A lone tryptophan, set in a helix among charged and hydrophobic neighbours, marks the site on NADH-quinone oxidoreductase subunit C from Planctomycetota against which a 123-residue nanobody is modelled. All structures and binding effects described here are computed predictions, not experimental measurements.

Target sequence: MPANYFVPLQQKFGDAVRVEEFRDNLRVIVTAEKIYAVLTTLKDQFGFNMLADLAGIDYLGYPDATDRFAVVYVLMNANTAERIFVKTYVNDPDPELPTVTNLWRGADWMEREVFDMFGITFPGHPDLRRILMPTEFTSFPLRKDYPLRGSGERHNFEKLTRAEG

Starting nanobody: QVQLVESGGGLVQAGGSLRLSCAASGRTSSINAMAWFRQAPGKEREFVAAVFWLGRTYYADSVKGRFTISRDNAKNTVFLQMNSLKPEDTAVYYCAAADRERGRALSDGDGYWGQGTQVTVSS

Backbone model:
Amino acid sequence: MPANYFVPLQQKFGDAVRVEEFRDNLRVIVTAEKIYAVLTTLKDQFGFNMLADLAGIDYLGYPDATDRFAVVYVLMNANTAERIFVKTYVNDPDPELPTVTNLWRGADWMEREVFDMFGITFPGHPDLRRILMPTEFTSFPLRKDYPLRGSGERHNFEKLTRAEG
Amino acid sequence: QVQLVESGGGLVQAGGSLRLSCAASGRTSSINAMAWFRQAPGKEREFVAAVFWLGRTYYADSVKGRFTISRDNAKNTVFLQMNSLKPEDTAVYYCAAADRERGRALSDGDGYWGQGTQVTVSS
Repeated sequence: MPANYFVPLQQKFGDAVRVEEFRDNLRVIVTAEKIYAVLTTLKDQFGFNMLADLAGIDYLGYPDATDRFAVVYVLMNANTAERIFVKTYVNDPDPELPTVTNLWRGADWMEREVFDMFGITFPGHPDLRRILMPTEFTSFPLRKDYPLRGSGERHNFEKLTRAEG
Repeated sequence: QVQLVESGGGLVQAGGSLRLSCAASGRTSSINAMAWFRQAPGKEREFVAAVFWLGRTYYADSVKGRFTISRDNAKNTVFLQMNSLKPEDTAVYYCAAADRERGRALSDGDGYWGQGTQVTVSS
């Protein structure tokens, strides 16, 4: 069955929201401008009260990509166990998305992980600092132009879907 | 404070394998990201692999497919399985850990680092 949140989302946000289906997954695609409002609506009006994951993707060298980066939010309704994947795209030179730490406290560490590895920033984050990479590192190791020249390999989010095969 | 102790380094022929381990001790309950870095003579220290608190792993392109990072949650130990070793992999390998509660970056000497273990790959 189609998810009950899509029609109300599209009525509220228009072309900023669309759905893409793969054979085994449904993804809600949202413009970066509206991502915070859409996530707020999903939490407050449709009960997605848990952030299960927040992951970055670098599409550099991917044949059909028109955007440089994406961020995927994996939301859960704790009462129904329903999961939803929400994806938004961001691009160079200043890839940024509003923080969602006000929506889900668990986002704090996850946004820092994405920042540390990809260099995507999250304005409004209370303490956006690198986790593992030393400050003197001016590069981001999961960017495909990191010093050893990226090979076009997929990021771990895509690897998980491919491993299901 | 957290102490990190690396082990498993040594001399190996090209094409061979080594398994590094890094045991964390002390106040380890807040550690939820661990990583391996390496530094070859005359080069800058570079990222090798990491495992984050939800289990997500990341690899530098130069080692992807050959190295595997894993974590034993019960012992706060992280491993680096290094297969198909090349002379270019010769370096001192350092274990690093991040403290979730302190939120410290490793950059300012405030992070937790091991003393390093030498890996030498002969041709």

Numbering runs sequentially along each chain and follows no antibody scheme. Every substitution is in the nanobody, and each variant is compared with the reference, the best design so far.

## Variant 1: L54M/Y58R/L106V

In CDR2, L54 grazes target A52, D53 and M110, while Y58 hydrogen-bonds to target E113 and lies against E113, M117 and L142. L106, in CDR3, rests on target L132. The L54M/Y58R/L106V variant is predicted to bind worse and is set aside. No reliable pose emerges, so the loss cannot be traced to one substitution.

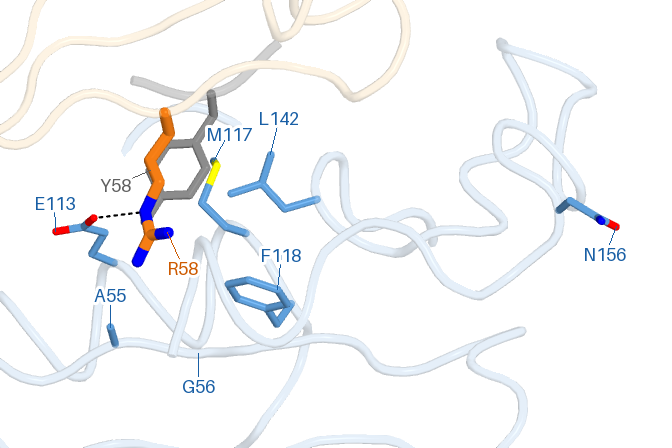
Y58R, with the old side chain gray, the new one orange and target residues, including E113, M117 and L142, blue. The close-ups each come from a single predicted structure, whose polar contacts are dashed; the text counts only contacts that most of the models share.

## Variant 2: N32D/L54R/R104P

N32 in CDR1 lies against target W109, L54 skims the patch around target D53, and R104 in CDR3 brushes target R129 and I131. The predicted effect of N32D/L54R/R104P is stronger binding, making this the reference.

In a shifted pose, R54 forms a salt bridge with target D53, D32 stays on target W109 and P104 meets target R130, although binder G103 loses its backbone hydrogen bond to target R129. A positive charge beside an acidic patch plausibly helps, but no substitution is isolated.

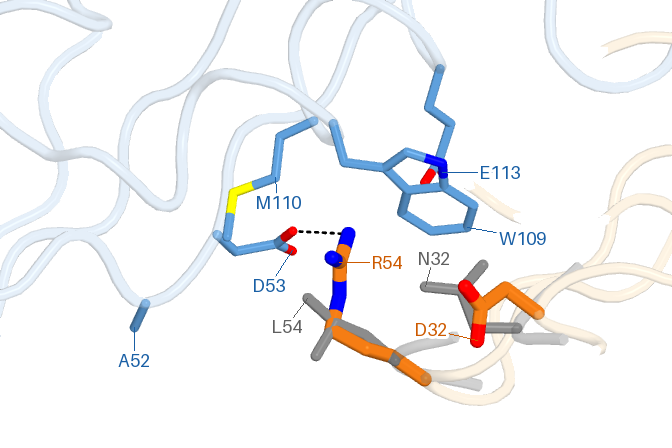
L54R and N32D beside target A52, D53, W109, M110 and E113.

## Variant 3: A50V/R56N/S107H

In CDR2, A50 scarcely reaches target L132, whereas R56 forms salt bridges with target D53 and E113 and rests on A55. S107, in CDR3, grazes target T135. When modelled, A50V/R56N/S107H hurts binding, and the reference stands.

The pose moves, V50 settles against target L132 and H107 remains peripheral. N56 offers only a hydrogen bond to target E113, so lost charge pairing is a likely cause.

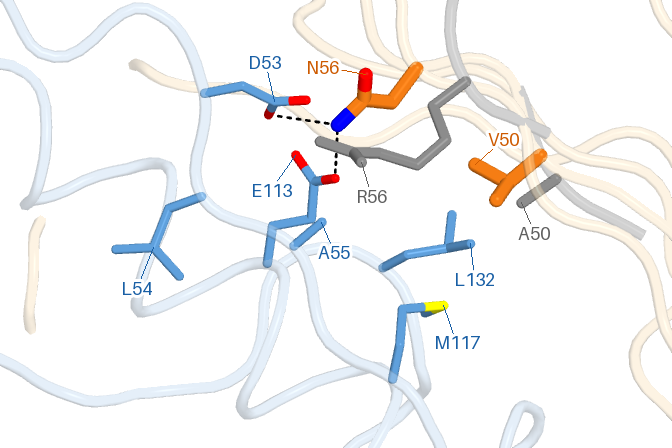
R56N and A50V with target D53, E113, M117 and L132.

## Variant 4: R102K

R102, in CDR3, makes glancing contact with target R129. With R102K, predicted affinity stays about where it was, and arginine is retained. Lysine is equally marginal, suggesting that neither side chain contributes much.

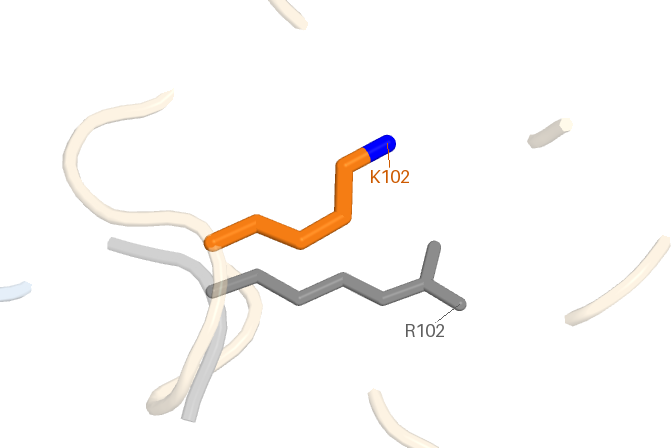
R102K, with no target residue near enough to be drawn.

## Variant 5: A105S/D108T

Neither A105 nor D108, both in CDR3, contacts the target consistently. For the A105S/D108T variant, computed affinity improves, and both substitutions are carried forward.

S105 hydrogen-bonds to target E136, while T108 has no steady partner. As the pose adjusts, the backbones of binder R100 and L106 bond to target R129 and E136 respectively, and binder E101 forms a salt bridge with that arginine. The gain may reflect a better-seated loop, to which either substitution could contribute.

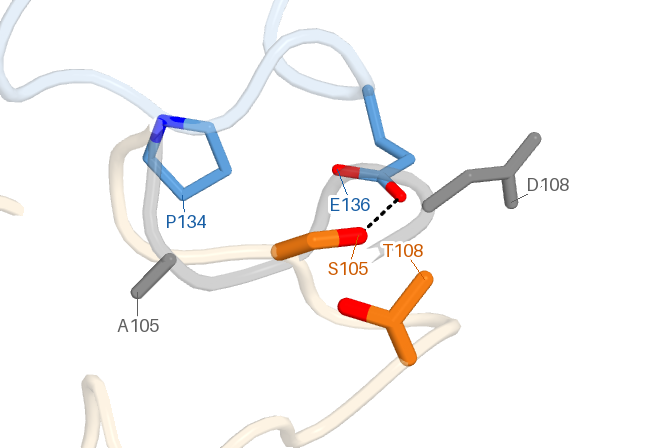
A105S and D108T near target P134 and E136, with the old binder laid onto the new pose.

## Variant 6: Y58F

Y58 hydrogen-bonds to target E113 and lies against E113, M117 and L142. Y58F is predicted to be strongly detrimental to binding and is discarded.

Phenylalanine keeps the packing but loses the hydrogen bond, and the pose shifts. Binder K64 also moves away from the like charge of target K144, evidently without compensating. Since only the hydroxyl is removed, the likely explanation is that the target carboxylate needs a donor in these hydrophobic surroundings.

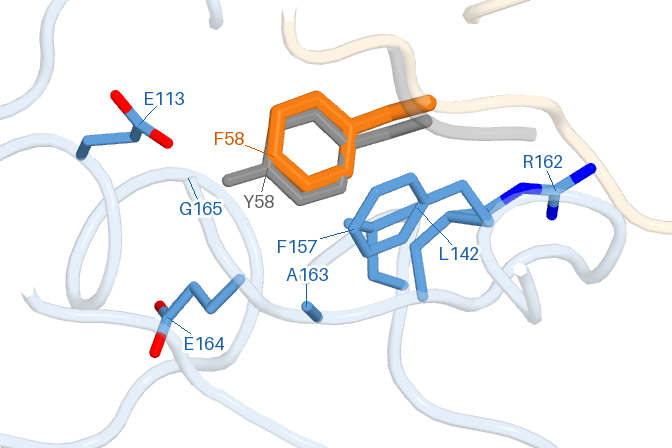
Y58F with target residues including E113, L142 and F157.

## Variant 7: R54K

R54 hydrogen-bonds to the backbone of target A52 and pairs with target D53. The R54K variant is expected to bind much as before, so the reference stands. Lysine keeps the backbone bond without the salt bridge, while binder Y58 gains contact with target F118. This particular salt bridge therefore seems dispensable.

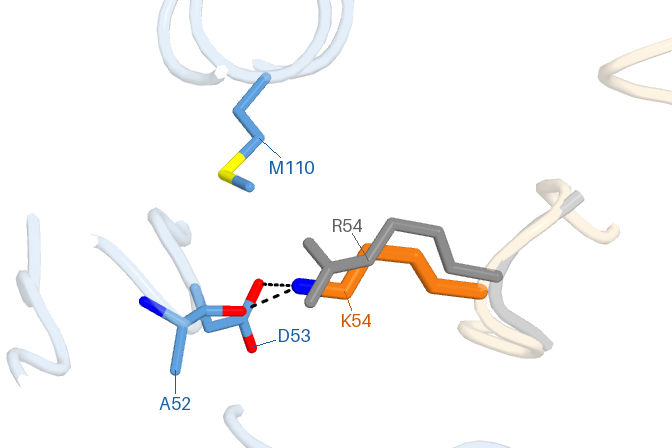
R54K beside target A52, D53 and M110.

## Variant 8: Y59E

Y59, in CDR2, only brushes target L142. The computed effect of Y59E is that binding strengthens, and this variant becomes the reference.

E59 is just as loosely engaged, so its own contacts do not explain the gain. The benefit may be indirect, since framework F47 now also lies against target M117 and L142.

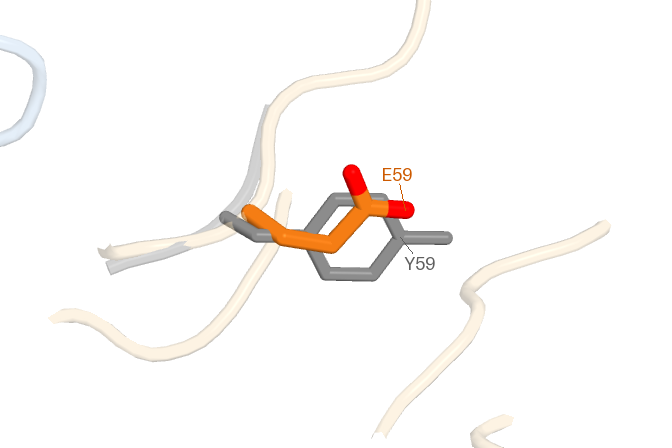
Y59E, with no target residue close enough to appear.

## Variant 9: D32E/A33L

In CDR1, D32 rests on target W109 and A33 on target L132. In the calculations, D32E/A33L hurts binding severely and is dropped.

Both new side chains lie on target W109 in an altered pose. Binder F47 and A50 gain target L132, and binder S105 bonds to target R129, but binder A35 loses target L132 and framework F37 loses target M133 and P134. The added bulk may lever the nanobody out of its close fit.

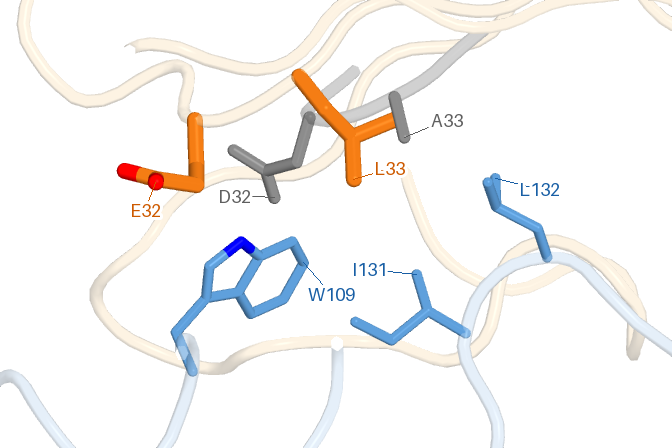
A33L and D32E with target W109, I131 and L132.

## Variant 10: Y58N/A98R/L106Q

Y58 bonds to target E113 amid M117, F118 and L142. In CDR3, A98 sits against target I131 and L132, while L106 contacts target E136 and F137, its backbone bonding to the glutamate. With Y58N/A98R/L106Q, predicted affinity falls sharply, and the reference is unchanged.

The complex cannot be modelled with confidence. Removing the aromatic ring and crowding a charge against hydrophobic residues are both plausible causes.

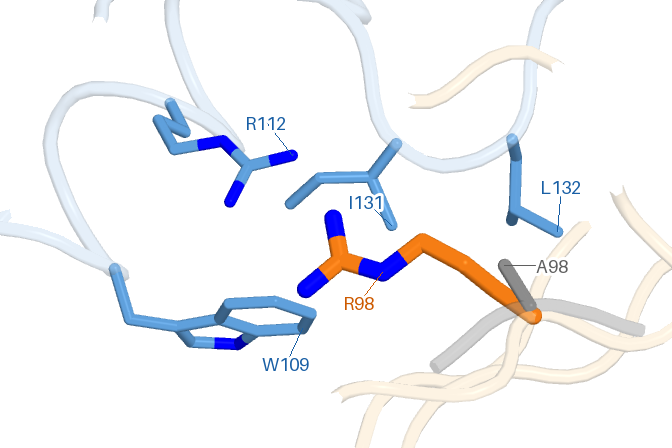
A98R laid onto the earlier pose, near target W109, R112, I131 and L132.

## Variant 11: R100M/P104V

In CDR3, R100 lies along target W109, its backbone bonding to target R112 and R129, and P104 rests on target L132. For R100M/P104V, modelled affinity holds roughly steady, and neither substitution is adopted.

M100 preserves those contacts and adds target I131, suggesting that charge is not essential here. V104 touches target L132 and P134 and makes a backbone hydrogen bond with T135. These gains may be offset by lost packing of binder A98 on target L132 and binder L106 on target E136.

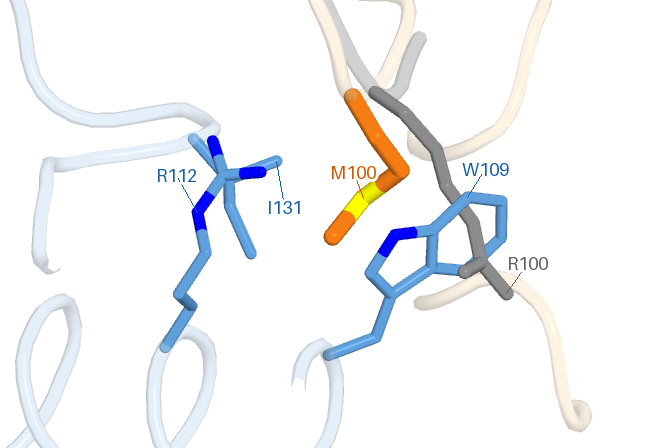
R100M beside target W109, R112 and I131.

## Variant 12: R56Y

R56 bridges target D53 and E113 and hydrogen-bonds to the backbone of target L54. R56Y is predicted to be highly detrimental, so arginine stays. No dependable pose results, but a neutral ring presumably cannot replace a cation between two carboxylates.

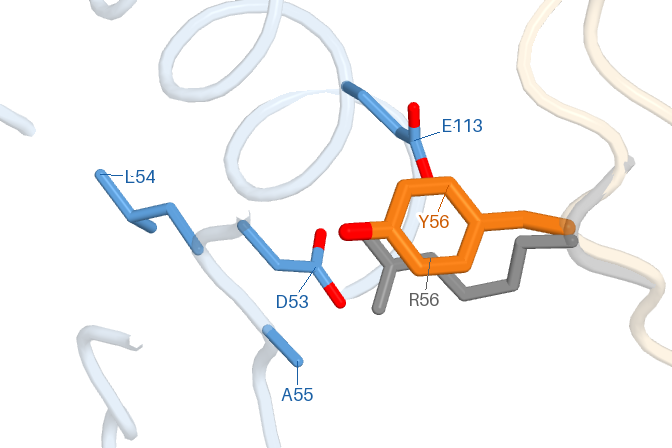
R56Y laid onto the earlier pose, with target D53, L54, A55 and E113.

## Variant 13: R54N/A98L

R54 now bonds only to the backbone of target A52, and A98 lies against target I131 and L132. The R54N/A98L variant is predicted to bind far worse and is set aside.

Its pose is uncertain. Both leucine and arginine at binder position 98 accompany large losses, which suggests limited room, although neither is tested alone.

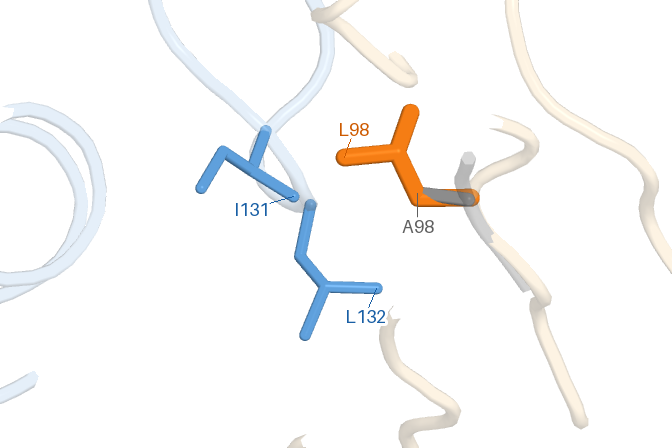
A98L laid onto the earlier pose, beside target I131 and L132.

## Variant 14: R56E

R56 pairs with target D53 and E113 while bonding to the target L54 backbone. The expected effect of R56E is much weaker binding, and the reference stands.

No trustworthy pose is obtained, and repulsion from the two target acids is the probable cause. Together with the asparagine and tyrosine variants, this points to a need for positive charge.

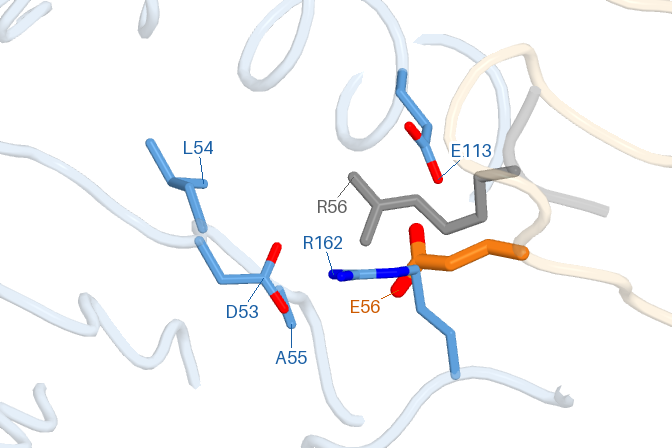
R56E with target D53, L54, A55, E113 and R162.

## Variant 15: P104M

P104 rests on target L132. Evaluated computationally, P104M greatly hurts binding and is discarded.

M104 leaves that leucine and bonds through its backbone to target R112. The shifted pose gains contacts with target W109, but binder A33 loses target L132 and binder F37 loses target P134 and F137. Valine is tolerated alongside R100M, so a compact residue may suit this loop better than a long one.

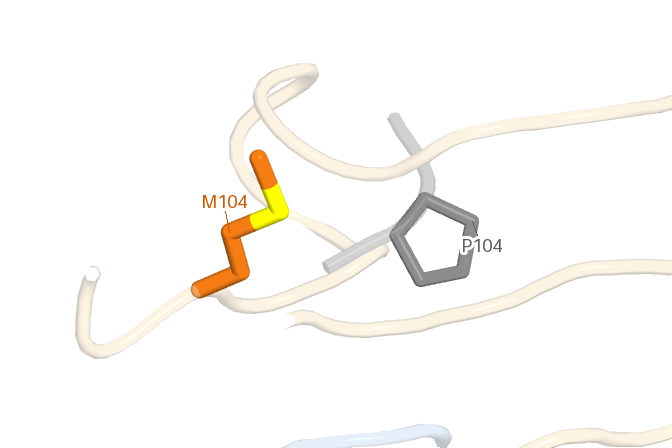
P104M, with the old binder laid onto the new pose and no target residue near enough to be drawn.

## Variant 16: S107N

The backbone of S107 hydrogen-bonds to target E136. With S107N, computed affinity is essentially unchanged, and serine is kept. Asparagine retains that bond and adds packing and hydrogen bonding with the same glutamate, perhaps only repaying the cost of displacing water.

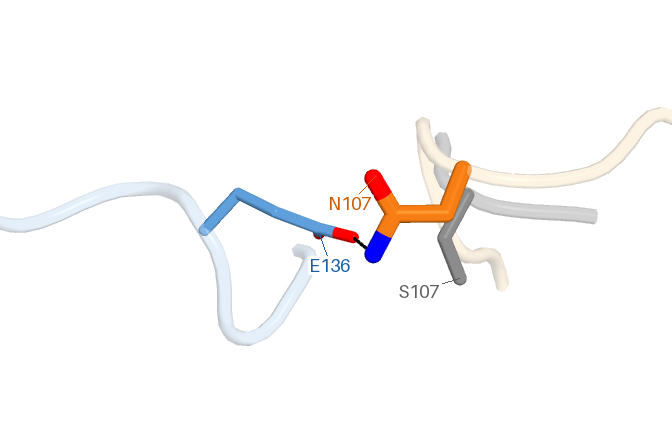
S107N beside target E136.

## Variant 17: A35V

A35, in CDR1, sits against target L132. For A35V, predicted affinity declines, and alanine remains. Valine touches the same leucine, while binder L106 loses its packing on target E136. The branched side chain may crowd a snug fit, though the contacts do not establish this.

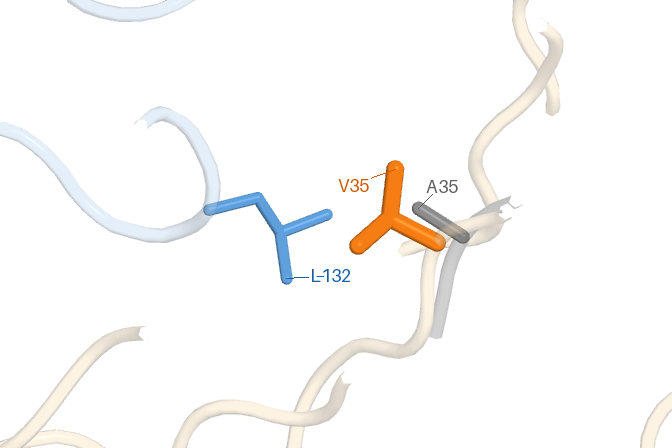
A35V beside target L132.

## The resulting design

The best design is variant 8, carrying N32D/L54R/Y59E/R104P/A105S/D108T. It is predicted to bind far better than the starting nanobody, with moderate confidence in the modelled interface.

Final sequence: QVQLVESGGGLVQAGGSLRLSCAASGRTSSIDAMAWFRQAPGKEREFVAAVFWRGRTYEADSVKGRFTISRDNAKNTVFLQMNSLKPEDTAVYYCAAADRERGPSLSTGDGYWGQGTQVTVSS

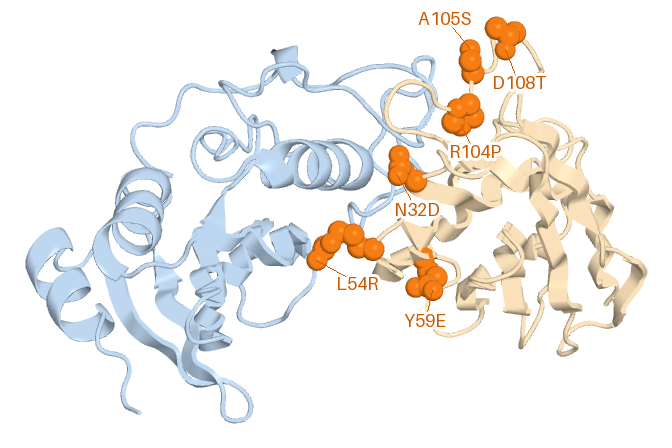
The final complex, with the target pale blue, the binder pale orange and side chains that differ from the start as orange spheres.

The predictions most clearly favor two CDR2 residues: arginine at 56, pairing with target D53 and E113, and tyrosine at 58, donating a hydrogen bond to target E113 while its ring covers M117, F118 and L142. Binder position 54 accepts arginine or lysine, and glutamate is preferred to tyrosine at 59, for reasons that remain unclear.

Around target I131 and L132, the models favor alanine at binder position 35, probably also at 33 and 98, and a compact residue at 104. Binder F37, F47 and F52, never varied, supply the surrounding aromatic packing. Binder positions 32 and 100 cover target W109, and the CDR3 backbone bonds to target R112, R129 and E136. The changes to avoid, on these predictions, are removing the positive charge at binder position 56, deleting the hydroxyl at 58 and adding bulk against target L132.